# Substitutions in a minibinder against phage protein Gp37

The target is phage protein Gp37 from Oxalobacteraceae, possibly a single domain of it.

Target sequence: MNDTNSARLLDAIKDRITQHTAALFKQVEDYGGQFSAEEMDFKSFTAPAAFVSCLGWQKVDRGNYLGGKHIWRGRMAIFIATKDVKRDSRMREAMLRADVLTSLFSDWKPDMCAGKTENIGAENLYSRSIDKKGLALWMVDWWQEIEMKPPVLPRPDLETIAVHSTASTNADSALDPAPKEITVTHELEMKDGQDN

Starting binder: SVEGMTEEELEEDHEYLLSERRALRRTLKTLRSALKDSTDPKLRKFLKGIIKIIKRELVEVNRDIREVRRALRRIRRRR

This is the structural model for those sequences.
């Protein structure tokens, strides 16, 4: 199964955590809404836990990398959660895990990435509400570059597919990966130097 | 509540509150930075929610600091 490079990166991060820190985390997963801010209510999870996320991707405007490769830079984040009734214990345990992950992902370049880890850091996400729930929460984050390859589309039978595609363009493309249209428009806008 | 606290207890409470305010400000800065770079709707919703809570906690901490400082001024004025 061929996953996108962004999906492969998330898997590589989880695999690296489980392979090298087997004793430090009982749960390693993608972030999928496990933290609800409305009530500071956290979905059931088994601490100590790590939740991996990509905050977002940004196209890198450095011109062509030898042949027009499309490089995107993403901010990766690992949320570290520990539980203990003793505040000092849960805070020390979270900080230990943040230190280990910061070291583990420093200068790291897995196969799907175009460059090494950049600007890695760790921060304590202290709040009264989280602390009162017996939790410590830390974030380790960094930037990573990947090549965003266009998907390889099946080559259609032009006669049949054209008729079929016309008939099925109604709502079937509701979750069509609009990024490809956005990517083309985005590149044109990037050439105009539209930048904050 | 500052009622009945000694000057030493109030000074310790004041130091704790200042440390807590620093930590909350750091959390807020970190979360705002992450929100700026986030495009995932679920993550953005989480970050916005936590930011709102941190801002409320900062209001509460600042109120607590003012109360402790007022109590300290009262005790010190009587000397």
């Amino acid at each position: 199964m061929n996953d996108t490079n962004s999906a492969r990166l998330l898997d590589a991060i989880k695999d690296r955590i489980t392979q090298h820190t087997a004793a430090l985390f009982k749960q390693v997963e993608d972030y999928g809404g496990q933290f609800s801010a409305e009530e500071m209510d956290f979905k059931s999870f088994t601490a100590p836990a790590a939740f991996v996320s990509c905050l977002g991707w940004q196209k890198v405007d450095r011109g062509n990398y030898l042949g027009g490769k499309h490089i995107w830079r993403g901010r990766m984040a690992i949320f570290i959660a520990t539980k203990d009734v003793k505040r000092d214990s849960r805070m020390r345990e979270a900080m230990l895990r943040a230190d280990v992950l910061t070291s583990l992902f420093s200068d790291w370049k897995p196969d799907m990435c175009a460059g090494k880890t950049e600007n890695i850091g760790a921060e304590n996400l202290y709040s009264r509400s989280i602390d009162k729930k017996g939790l410590a929460l830390w974030m380790v984050d960094w930037w990573q570059e990947i090549e965003m390859k266009p998907p390889v589309l099946p080559r259609p039978d032009l006669e049949t597919i054209a008729v079929h595609s016309t008939a099925s363009t109604n709502a079937d493309s509701a979750l069509d990966p609009a990024p490809k249209e956005i990517t083309v428009t985005h590149e044109l806008e990037m050439k105009d130097g539209q930048d904050n | 509540s500052v009622e009945g606290m000694t000057e030493e207890e109030l000074e310790e409470d004041h130091e704790y509150l200042l440390s807590e305010r620093r930590a909350l400000r750091r959390t807020l800065k970190t979360l705002r930075s992450a929100l700026k770079d986030s495009t995932d709707p679920k993550l953005r919703k989480f970050l916005k929610g936590i930011i709102k809570i941190i801002k409320r906690e900062l209001v509460e901490v600042n109120r607590d600091i003012r109360e402790v400082r007022r109590a300290l001024r009262r005790i010190r004025r009587r000397r």

All structures and outcomes here are computed, and none has been confirmed by experiment.

## A34->K/E57->R

The reference, meaning the best design so far, is initially the starting binder. Its A34 (helix 1) grazes target L55 and R75, while E57 (helix 2) hydrogen-bonds to target S129 and the R128 and S129 backbone. What do two positive charges do here?

Result: Predicted affinity is far lower, with no reliable pose. Arginine probably cannot replace glutamate as a hydrogen-bond acceptor, though either substitution could be responsible.

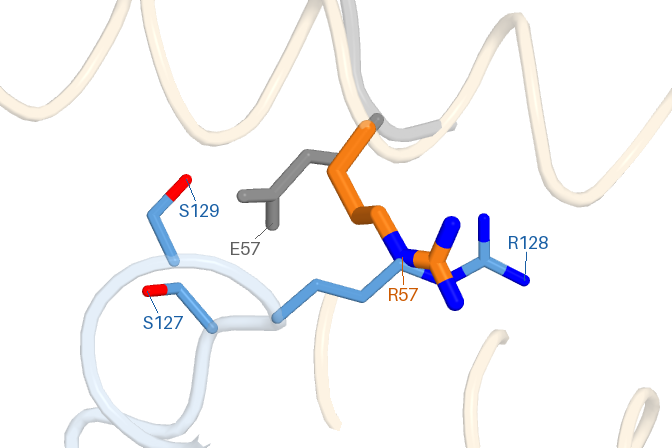
E57->R overlaid on the reference pose near target S127, R128 and S129, with the old side chain gray, the new one orange and target residues blue. Here and below, any dashes link polar atoms that lie close in one sampled model; the text follows the consensus of the predictions, so the two can differ.

## Y16->N/L43->R

Binder Y16 (helix 1) brushes target R87 and Y126, and L43 (helix 2) rests against target Y31, L55 and F79. How do asparagine and arginine fare?

Result: The mutant is predicted to bind far more weakly, and its placement is uncertain. A charge in the hydrophobic patch is the likelier cause.

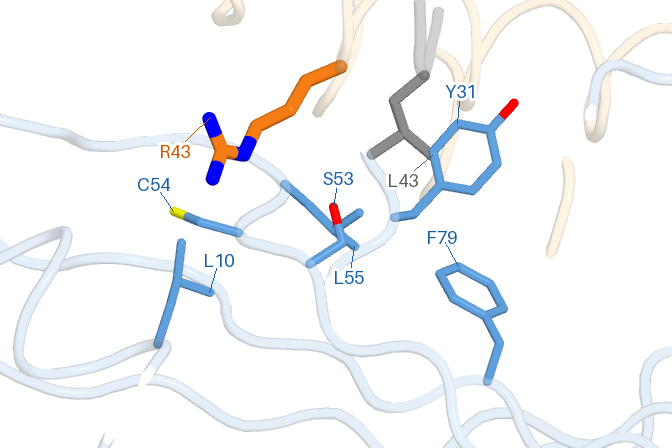
L43->R near target Y31, S53, L55 and F79.

## E20->N/D37->N

Both acids lie on binder helix 1. E20 forms a salt bridge with target R128 and hydrogen-bonds to Y126, while D37 pairs with target R75 and touches W143. Can neutral amides stand in?

Result: The pair is computed to be strongly unfavorable, leaving no dependable pose. Asparagine can hydrogen-bond but cannot form salt bridges, which may explain the loss.

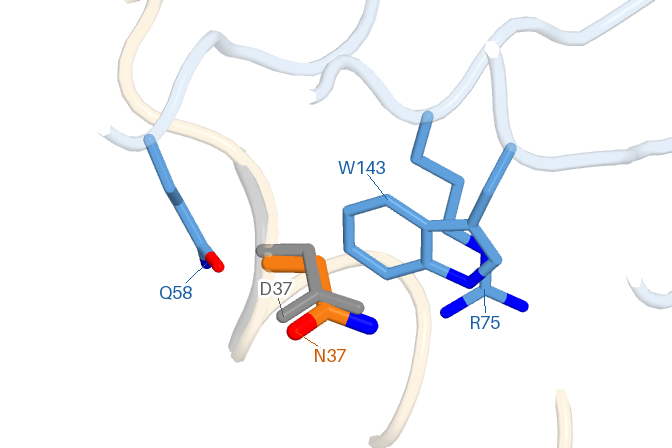
D37->N overlaid on the reference pose near target Q58, R75 and W143.

## T30->V/E57->N

Binder T30 (helix 1) lies against target E123 and L125, and E57 bonds to target R128 and S129. What follows from removing a hydroxyl and a charge?

Result: Predicted binding is sharply reduced, and no clear pose emerges. Losing the carboxylate at 57 is a plausible cause, but valine may contribute.

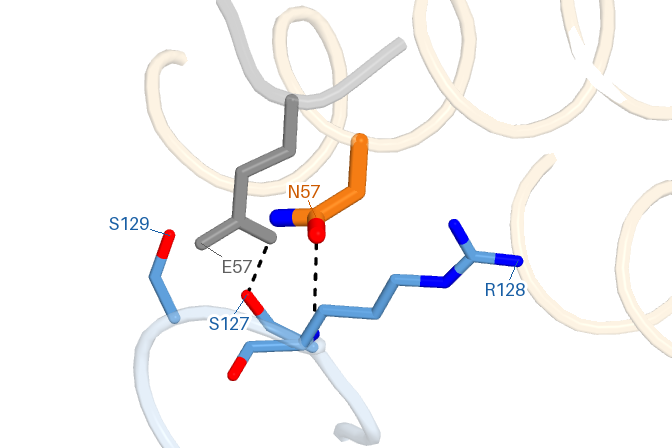
E57->N near target S127, R128 and S129.

## D40->F/L43->K

The side chain of binder D40, in the loop between the helices, only skims target L55. Binder L43 occupies the patch of target Y31, L55 and F79. What do an aromatic ring and a lysine bring?

Result: Predicted affinity is much lower, and the pose shifts. Binder F40 spreads over target L55, G56, Q58, R75 and W143. Binder K43 pairs with target E123 and D141 but approaches the like-charged R75. These new contacts apparently cannot make up for leaving the hydrophobic patch.

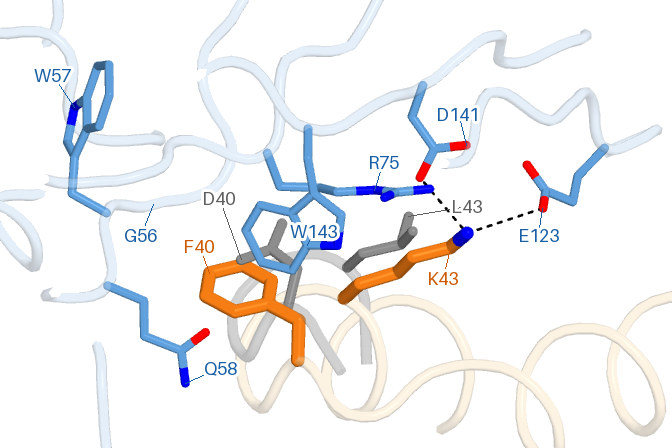
D40->F/L43->K near target Q58, R75, E123, D141 and W143, with the old binder overlaid on the new pose.

## L47->F

Binder L47 (helix 2) has no consistent contact with the target. Does phenylalanine change anything?

Result: Predicted binding is improved, and this mutant becomes the reference. The ring reaches target L55 and F79, probably extending the hydrophobic contact made by binder L43.

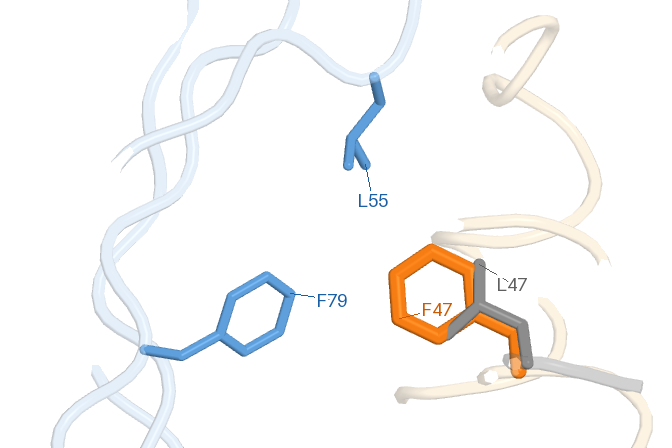
L47->F near target L55 and F79.

## E57->A

Binder E57 lies along target S127 and R128 and hydrogen-bonds to R128 and S129. What happens when it is trimmed to a methyl group?

Result: This mutant is predicted to bind much more weakly, without a trustworthy pose. As a lone substitution, it shows that position 57 matters in its own right, probably through those hydrogen bonds.

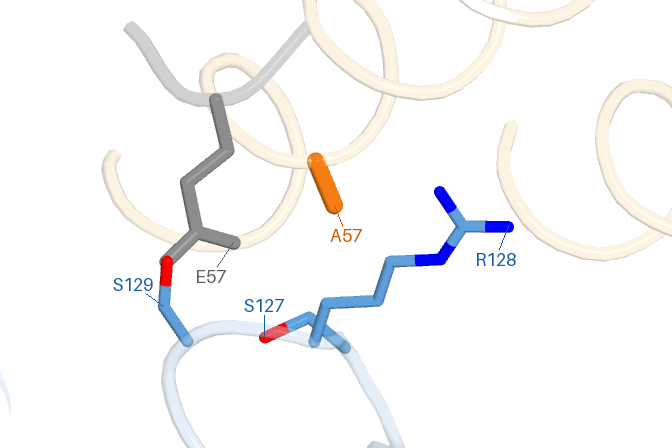
E57->A near target S127, R128 and S129.

## I50->V

Binder I50 (helix 2) touches target A37. Does one carbon fewer matter?

Result: Predicted binding is essentially unchanged, so the reference keeps isoleucine. Valine touches target M40 instead, apparently an even exchange of nonpolar contacts.

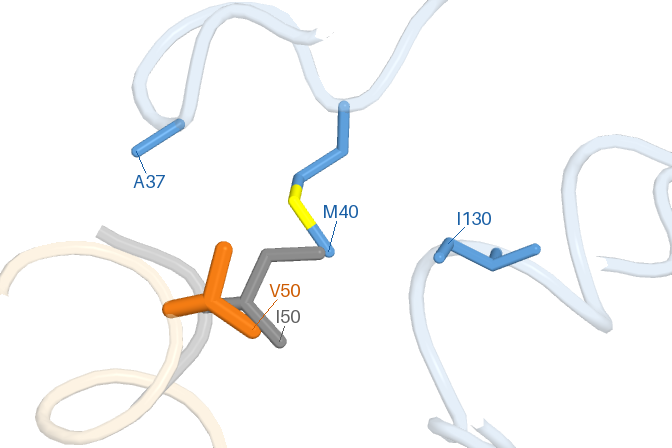
I50->V near target A37, M40 and I130.

## K42->E/E57->D

Binder K42 (helix 2) makes only glancing contact with target Y31, G32 and G33, while E57 bonds to target R128 and S129. How do a charge reversal and a shorter acid combine?

Result: Predicted affinity is higher, and both substitutions join F47 in the reference. Binder E42 settles against target G32 and G33. Binder D57 keeps glutamate's hydrogen bonds and adds one to target S127. Nearby, binder F46 gains target F42, I50 moves from target A37 to F35, and I53 picks up target A37. The shorter acid may seat helix 2 better, but the credit cannot be divided between the substitutions.

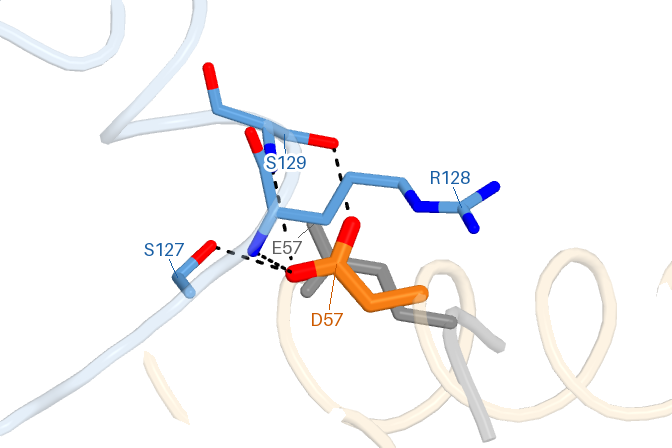
E57->D near target S127, R128 and S129.

## F47->M

Binder F47 sits against target L55 and F79. Can a flexible nonpolar chain replace the ring?

Result: Predicted binding stays about level, and F47 is retained. Methionine only brushes target L55, while binder S38 gains a hydrogen bond to that residue's backbone. This may compensate, though the contacts do not fully explain why methionine keeps up.

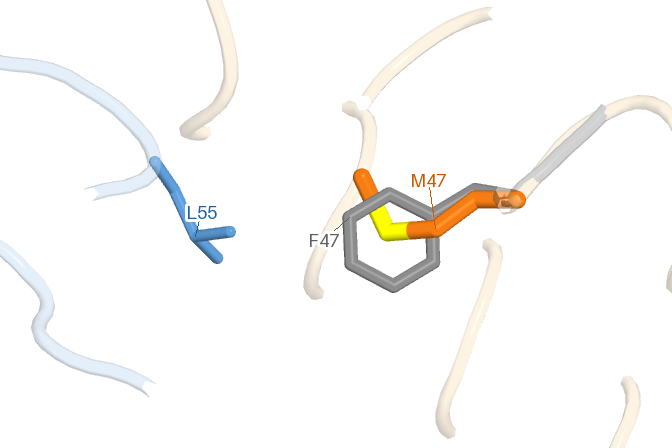
F47->M near target L55, with the old binder overlaid on the new pose.

## A34->G

Binder A34 lies at the edge of target L55 and R75. Is its methyl group needed?

Result: The substitution is computed to be neutral and is not kept. Glycine makes similarly faint contact, suggesting that the methyl adds little.

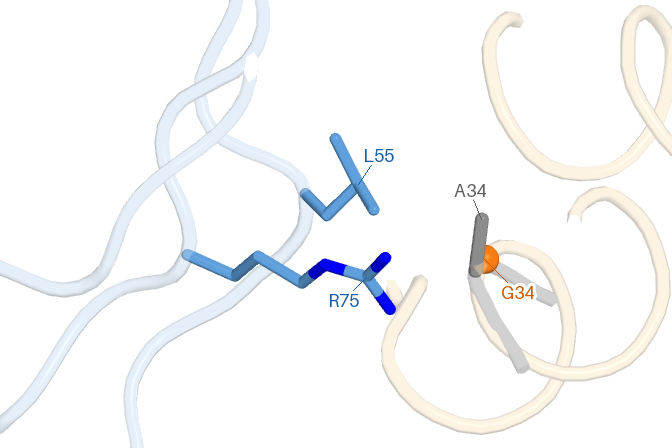
A34->G near target L55 and R75.

## D37->Y/D57->Y

Binder D37 pairs with target R75 beside W143, and D57 hydrogen-bonds to target S127, R128 and S129. Can tyrosines do these jobs?

Result: Predicted affinity falls steeply, and the binder finds no convincing pose. Bulky neutral rings probably cannot reproduce the acids' polar contacts, although their separate effects are unknown.

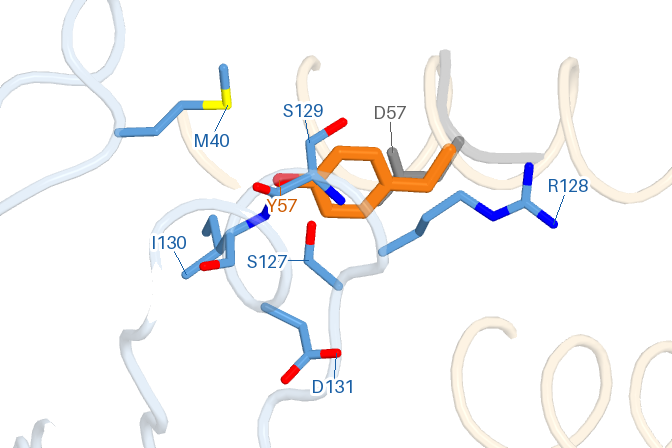
D57->Y overlaid on the reference pose near target M40, S127, R128, S129 and I130.

## R26->K

Binder R26 (helix 1) forms a salt bridge with target E123. Does the kind of base matter?

Result: Predicted binding is about the same, and arginine stays. Lysine makes the same bridge, so either positive group seems adequate.

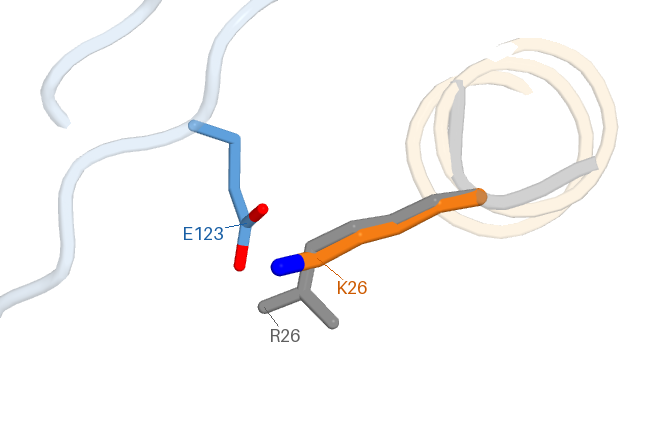
R26->K near target E123.

## L24->F/L43->H

Binder L24 (helix 1) touches target Y126 and S127, while L43 contacts target Y31, S53, L55 and F79. How do rings perform in place of these leucines?

Result: The mutant is predicted to bind more weakly. Binder H43 hydrogen-bonds to target S53 but loses F79. Binder F24 trades target S127 for R128, and binder A23 and T27 lose their hold on target Y126. Either polarity at 43 or crowding at 24 could be responsible.

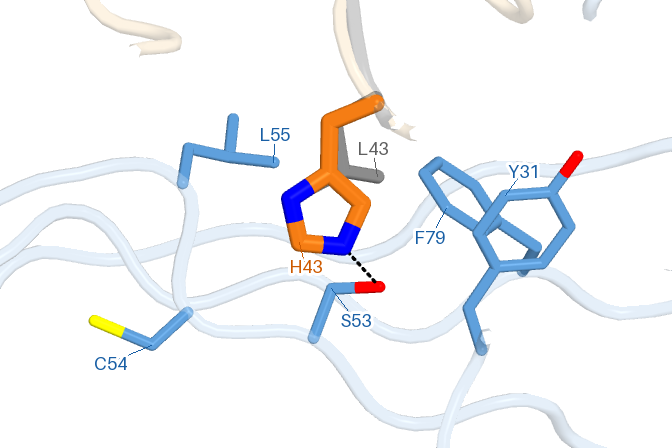
L43->H near target Y31, S53, L55 and F79.

## L17->E

Binder L17 (helix 1) just reaches target R128. What does an opposite charge do beside that arginine?

Result: Predicted affinity hardly moves, and leucine remains. A salt bridge does form, but target R128 already pairs with binder E20, E60 and D64, so another acid may add little.

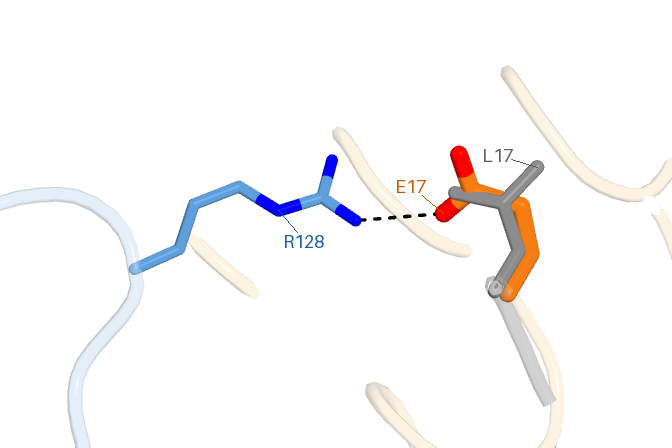
L17->E near target R128.

## E20->D/I53->K

Binder E20 engages target Y126 and R128, and I53 (helix 2) nestles against target A37, M40 and I130. What comes of a shorter acid and a lysine?

Result: Together they are computed to be unfavorable. Binder D20 retains the hydrogen bond and salt bridge, but K53 keeps only target M40. Binder D57 also loses its bonds to target S127 and the S129 backbone. Lysine on a nonpolar surface is the likelier cause, though it is not tested alone.

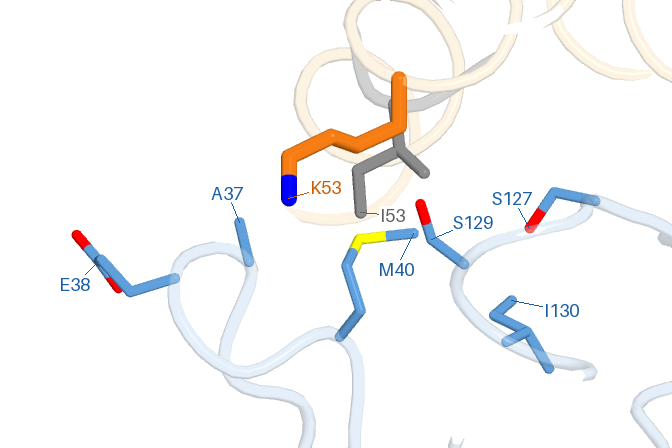
I53->K near target A37, M40, S127, S129 and I130.

## V61->F

In the reference, binder V61 (helix 2) makes only light contact with target R128. What does a larger side chain do?

Result: Predicted binding is greatly reduced. The ring lies against target R128, but binder E20 loses its salt bridge to that arginine and T30 loses target L125. The added bulk probably disturbs R128 and the seating of helix 1.

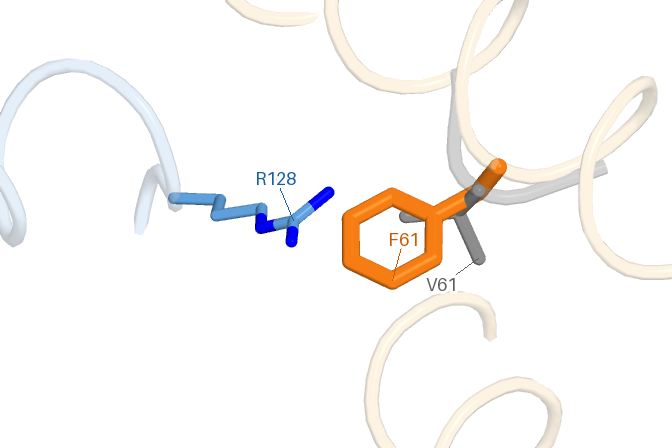
V61->F near target R128.

## I50->V

With E42 and D57 in the reference, binder I50 now touches target F35. How does valine fare in this setting?

Result: Predicted binding is effectively unchanged, and isoleucine stays. Valine also reaches target F35, so the extra carbon seems dispensable.

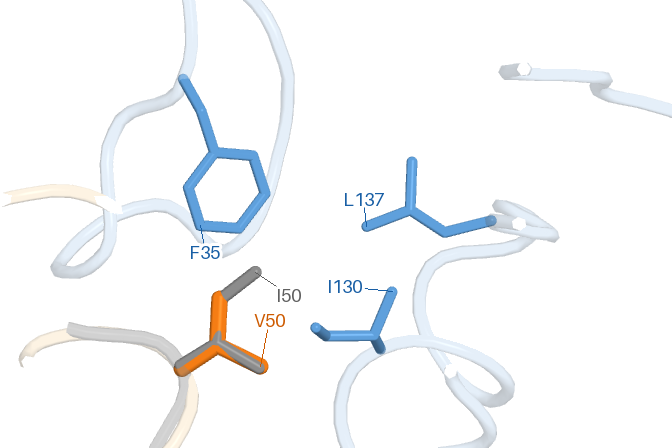
I50->V near target F35, I130 and L137.

## The final design

The best design carries K42->E/L47->F/E57->D. It is predicted to bind far more tightly than the starting binder, with a confidently modelled interface.

Final binder: SVEGMTEEELEEDHEYLLSERRALRRTLKTLRSALKDSTDPELRKFFKGIIKIIKRDLVEVNRDIREVRRALRRIRRRR

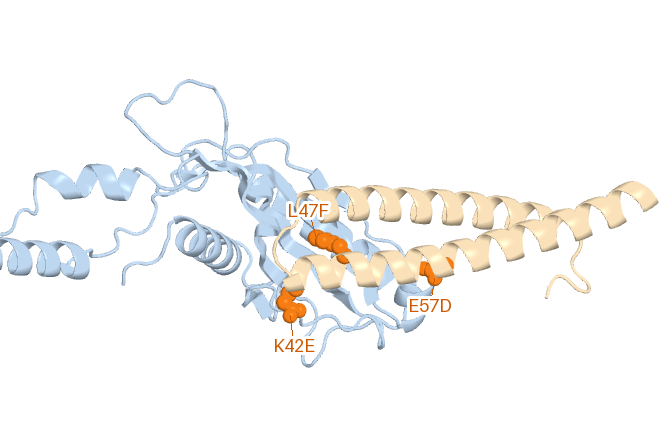
The final complex, with the target pale blue, the binder pale orange and side chains that differ from the start as orange spheres.

## What Gp37 wants from a binder

The predictions favor an acid at binder position 57, hydrogen-bonded to the target's S127 to S129 stretch. The best design uses aspartate, introduced together with E42, and every mutant without an acid at 57 is predicted to bind far more weakly. They also favor keeping binder E20, E60 and D64 around target R128, and D37 against target R75, although these acids are not tested individually.

On the hydrophobic patch of target Y31, L55 and F79, the predictions favor leucine at binder position 43 and phenylalanine at 47, where methionine does about as well. Binder F46, I50 and I53 extend the nonpolar contact toward target F35, A37 and M40, while L24 and T27 hold target Y126. There is room for lysine at binder position 26, glycine at 34 and valine at 50.

The predictions argue against bulk at binder position 61 and, on evidence from paired substitutions, against charged or polar side chains at 43 and lysine at 53. A new contact does not guarantee higher predicted affinity, especially when it displaces an existing one.